The target was a bacterial DUF4160 domain-containing protein.

Target sequence: MPAITRFRGLNIGIYTADHRPAHVHVEGAGLLIVFYLNCWTGPVAIRESYGANSKTEKQVANFLNENLQLLCTAWENFHGDPT

Starting antibody Fv, with VH and VL each numbered sequentially: VH: QVQLVQSGAEVKKPGSSVKVSCKASGGTSKNYLVGWVRQAPGQGLEWVGSVIPSKGIINYARKFQGRVTITADKSSNIAYMELTSLRFEDTAVYYCARNTGPGDPDGPGGGYTDFDVWGQGTTVTVSS VL: QSALTQPPSASGSPGQSVTISCTGTYNDIGATNSVSWYQQHAGKVPKLMIFEVSQRASGVPDRFSGSKSGNTASLTVSGLQAEDEADYYCSSFDVEEKEWVFGGGTKLTVL

Computed backbone of the complex, before any changes:
Amino acid sequence: MPAITRFRGLNIGIYTADHRPAHVHVEGAGLLIVFYLNCWTGPVAIRESYGANSKTEKQVANFLNENLQLLCTAWENFHGDPT
Amino acid sequence: QVQLVQSGAEVKKPGSSVKVSCKASGGTSKNYLVGWVRQAPGQGLEWVGSVIPSKGIINYARKFQGRVTITADKSSNIAYMELTSLRFEDTAVYYCARNTGPGDPDGPGGGYTDFDVWGQGTTVTVSS
Amino acid sequence: QSALTQPPSASGSPGQSVTISCTGTYNDIGATNSVSWYQQHAGKVPKLMIFEVSQRASGVPDRFSGSKSGNTASLTVSGLQAEDEADYYCSSFDVEEKEWVFGGGTKLTVL
Repeated sequence: MPAITRFRGLNIGIYTADHRPAHVHVEGAGLLIVFYLNCWTGPVAIRESYGANSKTEKQVANFLNENLQLLCTAWENFHGDPT
Repeated sequence: QVQLVQSGAEVKKPGSSVKVSCKASGGTSKNYLVGWVRQAPGQGLEWVGSVIPSKGIINYARKFQGRVTITADKSSNIAYMELTSLRFEDTAVYYCARNTGPGDPDGPGGGYTDFDVWGQGTTVTVSS
Repeated sequence: QSALTQPPSASGSPGQSVTISCTGTYNDIGATNSVSWYQQHAGKVPKLMIFEVSQRASGVPDRFSGSKSGNTASLTVSGLQAEDEADYYCSSFDVEEKEWVFGGGTKLTVL
């Protein structure tokens, strides 16, 4: 999984063999969260979450929303239209 | 192309423990979730817990917290579910199931949300 | 609370359409698109039919379709055939409890 960006030691990436709807994987520190991006306007939404508490989920979601253009462009580069 | 083969049927007494194994063969994904789902006679499906072996992430349904232990041996591609302090209502068929995982060209491509491969089931009967 | 509610039975005649509902809460159906549907024939293991609300699994005919509105997901079987007689289960991820949850199941009878 190529990492698109990082947040507090967590890798945020997109798998190259993946499907719509547009989403990112957040991995590291014993956790895995999958967020729908809801491109291009957001807000991101949790699809599934393992090993993370609510505080971490909110902090990551805020970061993803602030970087939504970057993440949606990255998805589009790998998989085409993210909507 | 992934196949899941489970250990054989078990007959147990109340208060004892059972450990069910699930061996995977085939497939190329390294990032998969093994889920455990049970079905009591004439009843519906019930999630017990899961493991993501590549990440060491384990989740249990609240109903089973404290009685269930789920583990995985990455080198052998075997996952285990152990249920302790068995009760009569634990009589069920126990399934292992998995997705093919993210980034698998043979998988659904969505992440860990769907169980597209199921083991044959292991019948656990709790009787005195 | 996290349990998904399905009607215990549904029926239709060959060629007709039947819709099976799956009602939950905001945290398991409304907030996420993780809804899946499983078919289980008597004595068989469950088979994934629909995932991510509306996506058909490989080999599933297009007469099976899924949707959701608010906190209710739906499976529609059109052009009903005898082999569609089975139990159907919905499932989803509860984002608050961090659990996978299943519906109680619906026995579909083809009349």

All structures and outcomes came from computational prediction, and none was measured.

## Variant 1: VH G111D

The bottom line on VH G111D was no real difference in predicted binding. In CDR-H3, Gly111 had only grazed the target's Arg47 and Glu48. The aspartate formed a salt bridge with Arg47 but also lay near the target's negatively charged Asp18 and Glu48. Attraction and repulsion may have cancelled, and the starting design remained the running best.

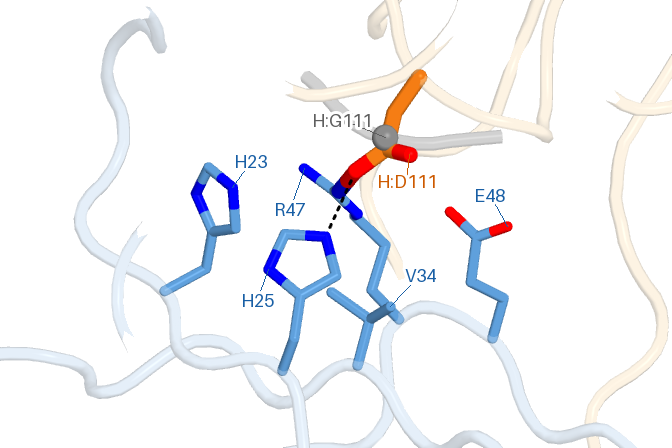
VH G111D near target His23, His25, Val34, Arg47 and Glu48, with the old side chain gray, the new one orange and target residues blue. In every panel, a dashed line is a polar contact in that particular model; the text goes by what most predictions agree on, which may be fewer bonds.

## Variant 2: VH I52V and VL V95M

VH I52V in CDR-H2, paired with VL V95M in CDR-L3, left predicted binding essentially as it was. Shortening VH Ile52 to valine removed its packing against target Tyr50, while methionine at VL 95 rested on target Ile46 as valine had. Both positions remained hydrophobic, which may explain the tolerance, although opposing effects could not be excluded. Neither change was kept.

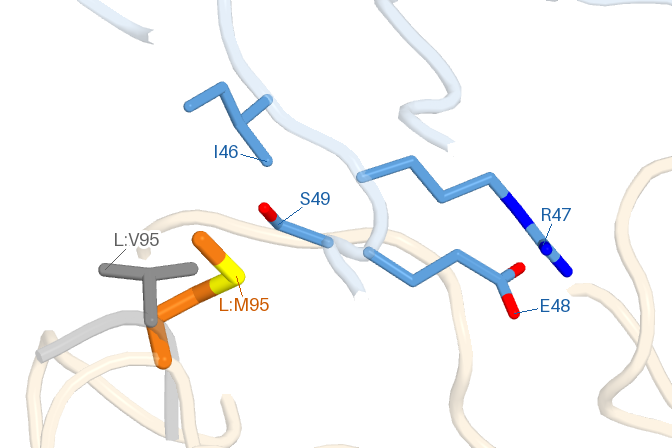
VL V95M beside target Ile46, Arg47, Glu48 and Ser49.

## Variant 3: VL F93I

With VL F93I, predicted binding came out weaker than for the running best. Phe93 of CDR-L3 had packed against target Glu48, and the variant could not be placed reliably enough to assign new contacts. A branched isoleucine plausibly failed to supply the reach and flat face of the ring. Phenylalanine was retained.

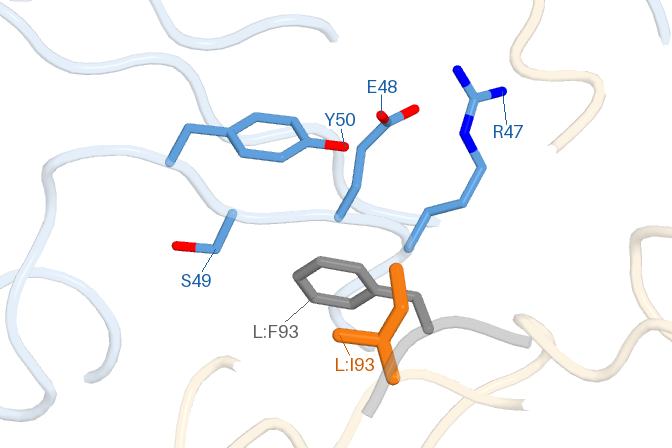
VL F93I with target Arg47, Glu48, Ser49 and Tyr50.

## Variant 4: VH G111Y

For VH G111Y, the verdict was predicted binding much as before. The tyrosine merely brushed target His19, replacing the glycine's marginal contacts with Arg47 and Glu48. Since neither an acid nor an aromatic ring had helped, this CDR-H3 position appeared permissive but offered little to gain. Glycine stayed.

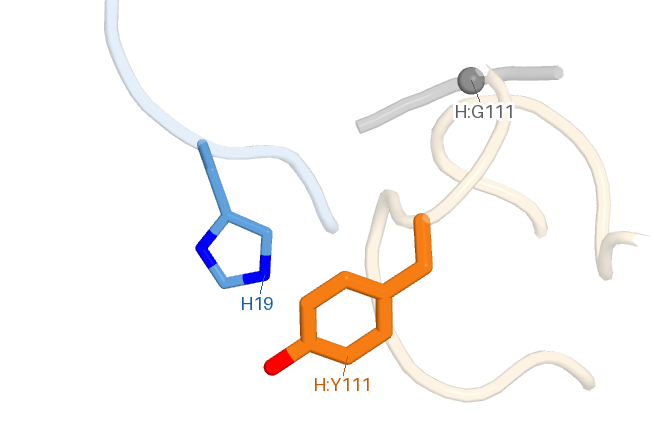
VH G111Y near target His19, with the old binder superimposed on the new pose.

## Variant 5: VH P108G and VL E99K

VH P108G in CDR-H3 and VL E99K in CDR-L3 together had no appreciable effect on predicted binding. VH 108 lost its backbone hydrogen bond to target His19, and VL 99 made no lasting target contact with either charge. Elsewhere, VL Phe51 came to pack on target His19 and VL Phe93 on target Tyr50, perhaps offsetting the loss. The pair was set aside.

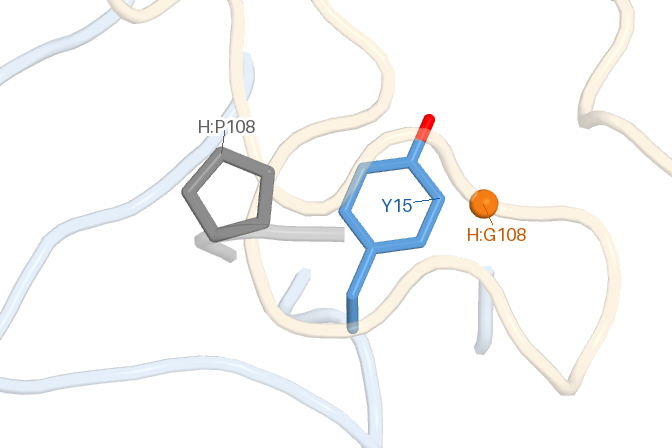
VH P108G and target Tyr15, with the old binder superimposed on the new pose.

## Variant 6: VH G110T

With VH G110T, modelled binding was about equal to that of the running best. This CDR-H3 residue exchanged a backbone hydrogen bond to target Arg47 for packing against target His19. VH Lys55 also gained contact with target Leu32, and VL Phe93 with target Tyr50. The rearrangement seemed an even trade and was not adopted.

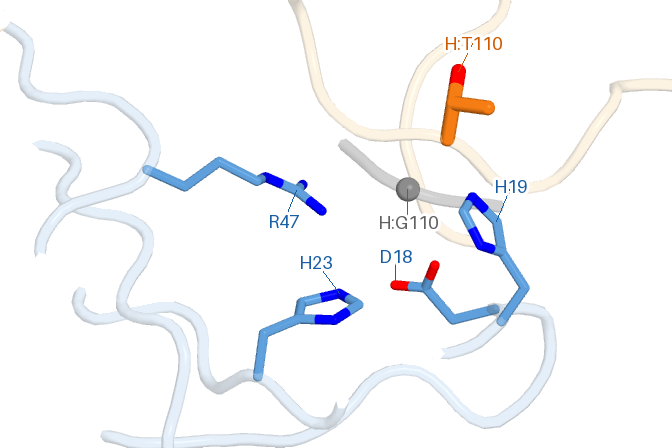
VH G110T with target Asp18, His19, His23 and Arg47.

## Variant 7: VH P105F

The upshot of VH P105F was unaltered predicted binding. Neither proline nor phenylalanine at this CDR-H3 position touched the target consistently, so the added hydrophobic surface apparently had nothing to bury against. The starting design was still the running best.

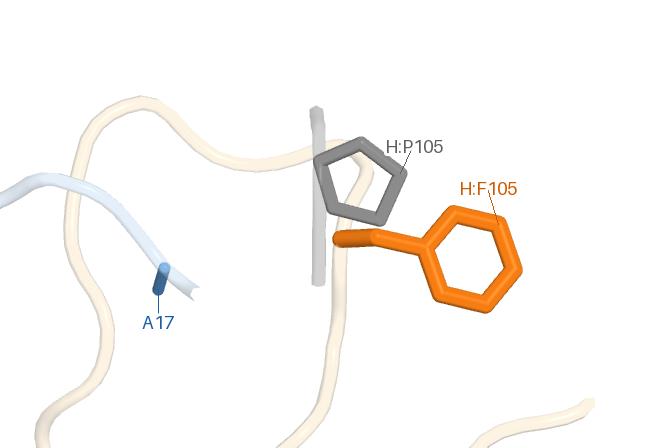
VH P105F and target Ala17.

## Variant 8: VH Y112N

VH Y112N, in CDR-H3, strengthened predicted binding. Tyr112 had packed against target Leu32, Glu48 and Tyr50, with a backbone hydrogen bond to Glu48, whereas asparagine only skirted target Asp18, His19, His23 and His25. VH Pro102 also lost its packing on target Tyr15 and His25.

These local losses did not explain the outcome. However, VL Ser34 now packed on target Arg47 and VL Phe93 on target Tyr50, suggesting that removing the bulky ring let VL settle more favorably. The Phe93 contact was unlikely to suffice alone, having appeared in variants 5 and 6 without a net benefit. This variant became the running best.

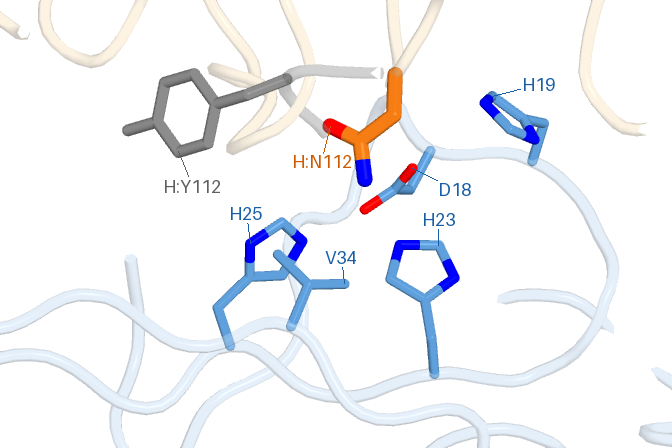
VH Y112N near target Asp18, His19, His23, His25 and Val34, with the old binder superimposed on the new pose.

## Variant 9: VL S34T and VL F93S

With VL S34T and VL F93S, predicted binding fell far below that of the running best. Ser34 of CDR-L1 had lain against target Arg47, and Phe93 had spanned target Glu48, Ser49 and Tyr50. No dependable arrangement of the new complex emerged. Losing the ring was a likely contributor, given variant 3, but the threonine's share could not be separated. Both changes were discarded.

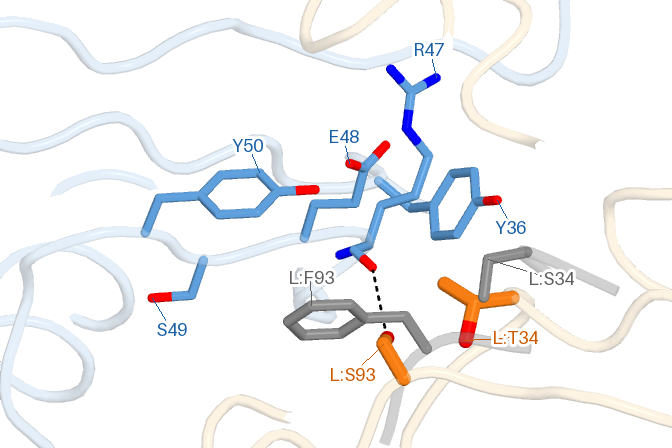
VL S34T and VL F93S with target Tyr36, Arg47, Glu48, Ser49 and Tyr50.

## Variant 10: VL Q55I

The net result of VL Q55I was poorer predicted binding. Gln55 of CDR-L2 had hydrogen-bonded to the backbone of target Arg20. Isoleucine, whose side chain cannot make that bond, barely reached target His19 and Arg20, and VL Ser34 lost its packing on target Arg47. This target loop thus seemed to favor a polar partner, and glutamine was kept.

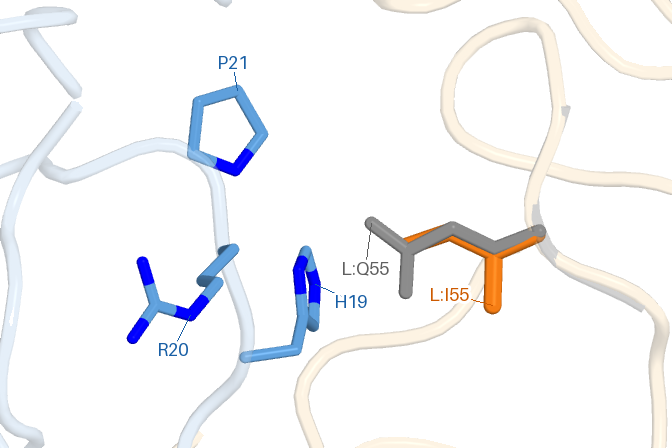
VL Q55I beside target His19, Arg20 and Pro21.

## Variant 11: VH G110I and VL V95E

VH G110I in CDR-H3, combined with VL V95E in CDR-L3, greatly weakened predicted binding. Gly110 had just grazed target Ala17, and Val95 had packed on target Ile46. The variant's placement was too uncertain to interpret. A carboxylate would be expected to suit Ile46 poorly, and isoleucine may have constrained the VH loop, although threonine had been tolerated there in the starting design. Neither change was isolated or carried forward.

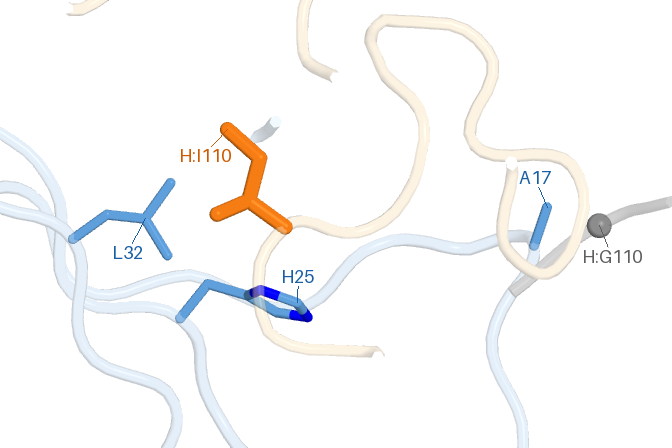
VH G110I near target Ala17, His25 and Leu32, with the variant superimposed on the earlier design's pose.

## Variant 12: VL S34A

With VL S34A, predicted binding came out stronger than for the running best. The alanine in CDR-L1 preserved the packing on target Arg47 and added a backbone hydrogen bond to target Tyr36. VH Pro102 regained target Tyr15, while VL Val95 loosened from target Ile46. Removing the hydroxyl may have let the backbone sit closer, with a methyl group sufficing against the arginine. The change joined VH Y112N in the running best.

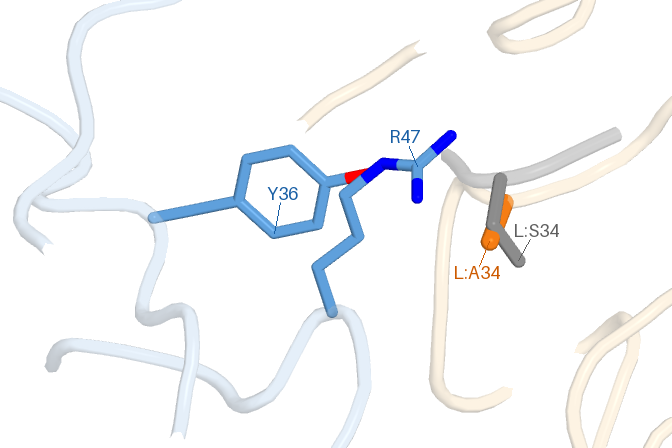
VL S34A with target Tyr36 and Arg47.

## Variant 13: VH P102H and VL V95W

For VH P102H with VL V95W, the outcome was much poorer predicted binding. Pro102 of CDR-H3 had packed on target Tyr15, and Val95 of CDR-L3 had only lightly touched target Ile46. The variant yielded no trustworthy binding geometry. Either larger side chain might have crowded the interface, and losing proline might have loosened the loop, but the cause remained unresolved. The pair was dropped.

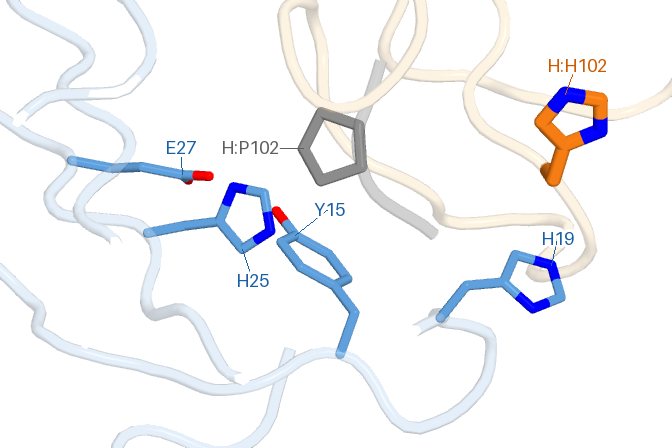
VH P102H near target Tyr15, His19, His25 and Glu27, with the variant superimposed on the earlier design's pose.

## Variant 14: VH N31R and VL A34L

VH N31R in CDR-H1, together with VL A34L in CDR-L1, weakened predicted binding. Where asparagine had scarcely touched target Tyr15, arginine hydrogen-bonded to it and formed a salt bridge with target Glu27. Leucine packed on target Arg47 and Glu48 but lacked alanine's backbone bond to target Tyr36.

VL Asn33 also lost its packing on Tyr36, and VH Asp114 its salt bridge with Arg47. VH Pro102 shifted from target Tyr15 to Leu32 and Val34, and VL Val95 regained target Ile46. The losses around Tyr36 and Arg47 suggested that leucine was too bulky, though the pairing left this unproven. Neither change was retained.

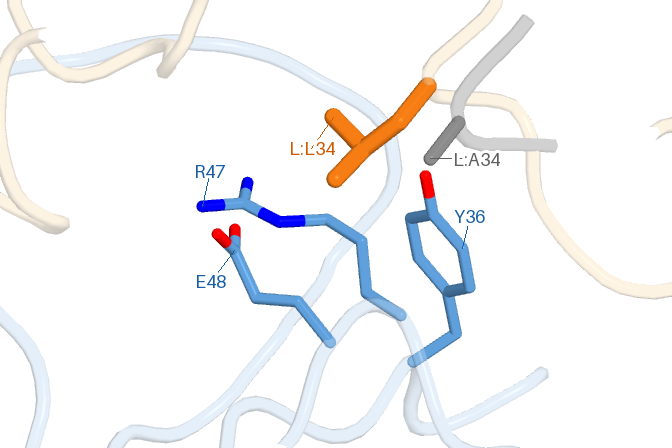
VL A34L with target Tyr36, Arg47 and Glu48.

## Variant 15: VH L33I and VH N59I

With VH L33I and VH N59I, predicted binding exceeded that of the running best. These positions, in CDR-H1 and CDR-H2 respectively, packed on target Tyr50 both before and after. VL Lys98 moved from target Ser49 to pack on Asn53 and hydrogen-bond to Ser54. VL Val95 packed on target Ile46 again, while VL Phe93 lost Tyr50. The isoleucines plausibly gave the tyrosine ring a better-fitting hydrophobic surround, although neither could be credited individually. Both were kept.

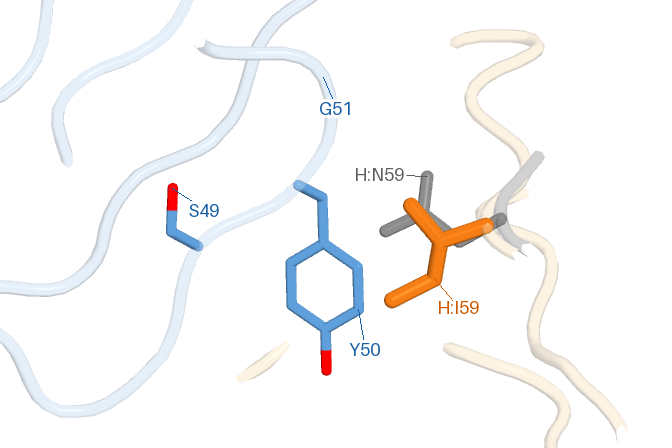
VH N59I beside target Ser49, Tyr50 and Gly51.

## The final design and the target's preferences

Variant 15 was the overall best, combining VH L33I, N59I and Y112N with VL S34A. Its interface was modelled with confidence, and its predicted binding was far stronger than that of the starting design.

Final sequence: VH: QVQLVQSGAEVKKPGSSVKVSCKASGGTSKNYIVGWVRQAPGQGLEWVGSVIPSKGIIIYARKFQGRVTITADKSSNIAYMELTSLRFEDTAVYYCARNTGPGDPDGPGGGNTDFDVWGQGTTVTVSS VL: QSALTQPPSASGSPGQSVTISCTGTYNDIGATNAVSWYQQHAGKVPKLMIFEVSQRASGVPDRFSGSKSGNTASLTVSGLQAEDEADYYCSSFDVEEKEWVFGGGTKLTVL

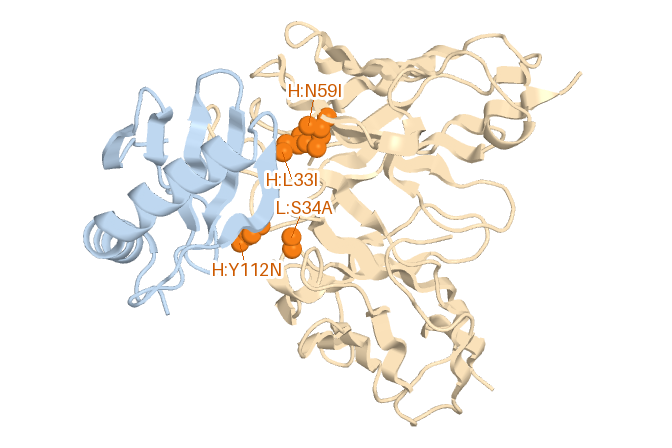
The final complex, with the target pale blue, the binder pale orange and side chains differing from the start as orange spheres.

The predictions favored aliphatic side chains around target Tyr50, supplied by isoleucines at VH 33, 52, 57 and 59, with VL Trp100 adding a hydrogen bond. Along the adjoining target strand, they favored an aromatic ring at VL 93 against Glu48 and Ser49, and a modest hydrophobic residue at VL 95 against Ile46. At target Tyr36 and Arg47, a small residue at VL 34 fared best, alongside VL Asn33.

Polar partners completed the modelled interface. VL Glu52 and VH Asp114 paired with target Arg47, VH Lys55 with target Glu27, and VL Lys98 with target Glu57, while VL Gln55 bonded to the backbone of target Arg20.

The predictions argued against replacing VL Phe93 or Gln55 with isoleucine, and preferred asparagine to the bulky tyrosine at VH 112. Less certainly, because the evidence came from paired changes, they disfavored enlarging VL 34 or placing an acid or a very large ring at VL 95. The side chains added at VH 105, 110 and 111 brought no predicted benefit.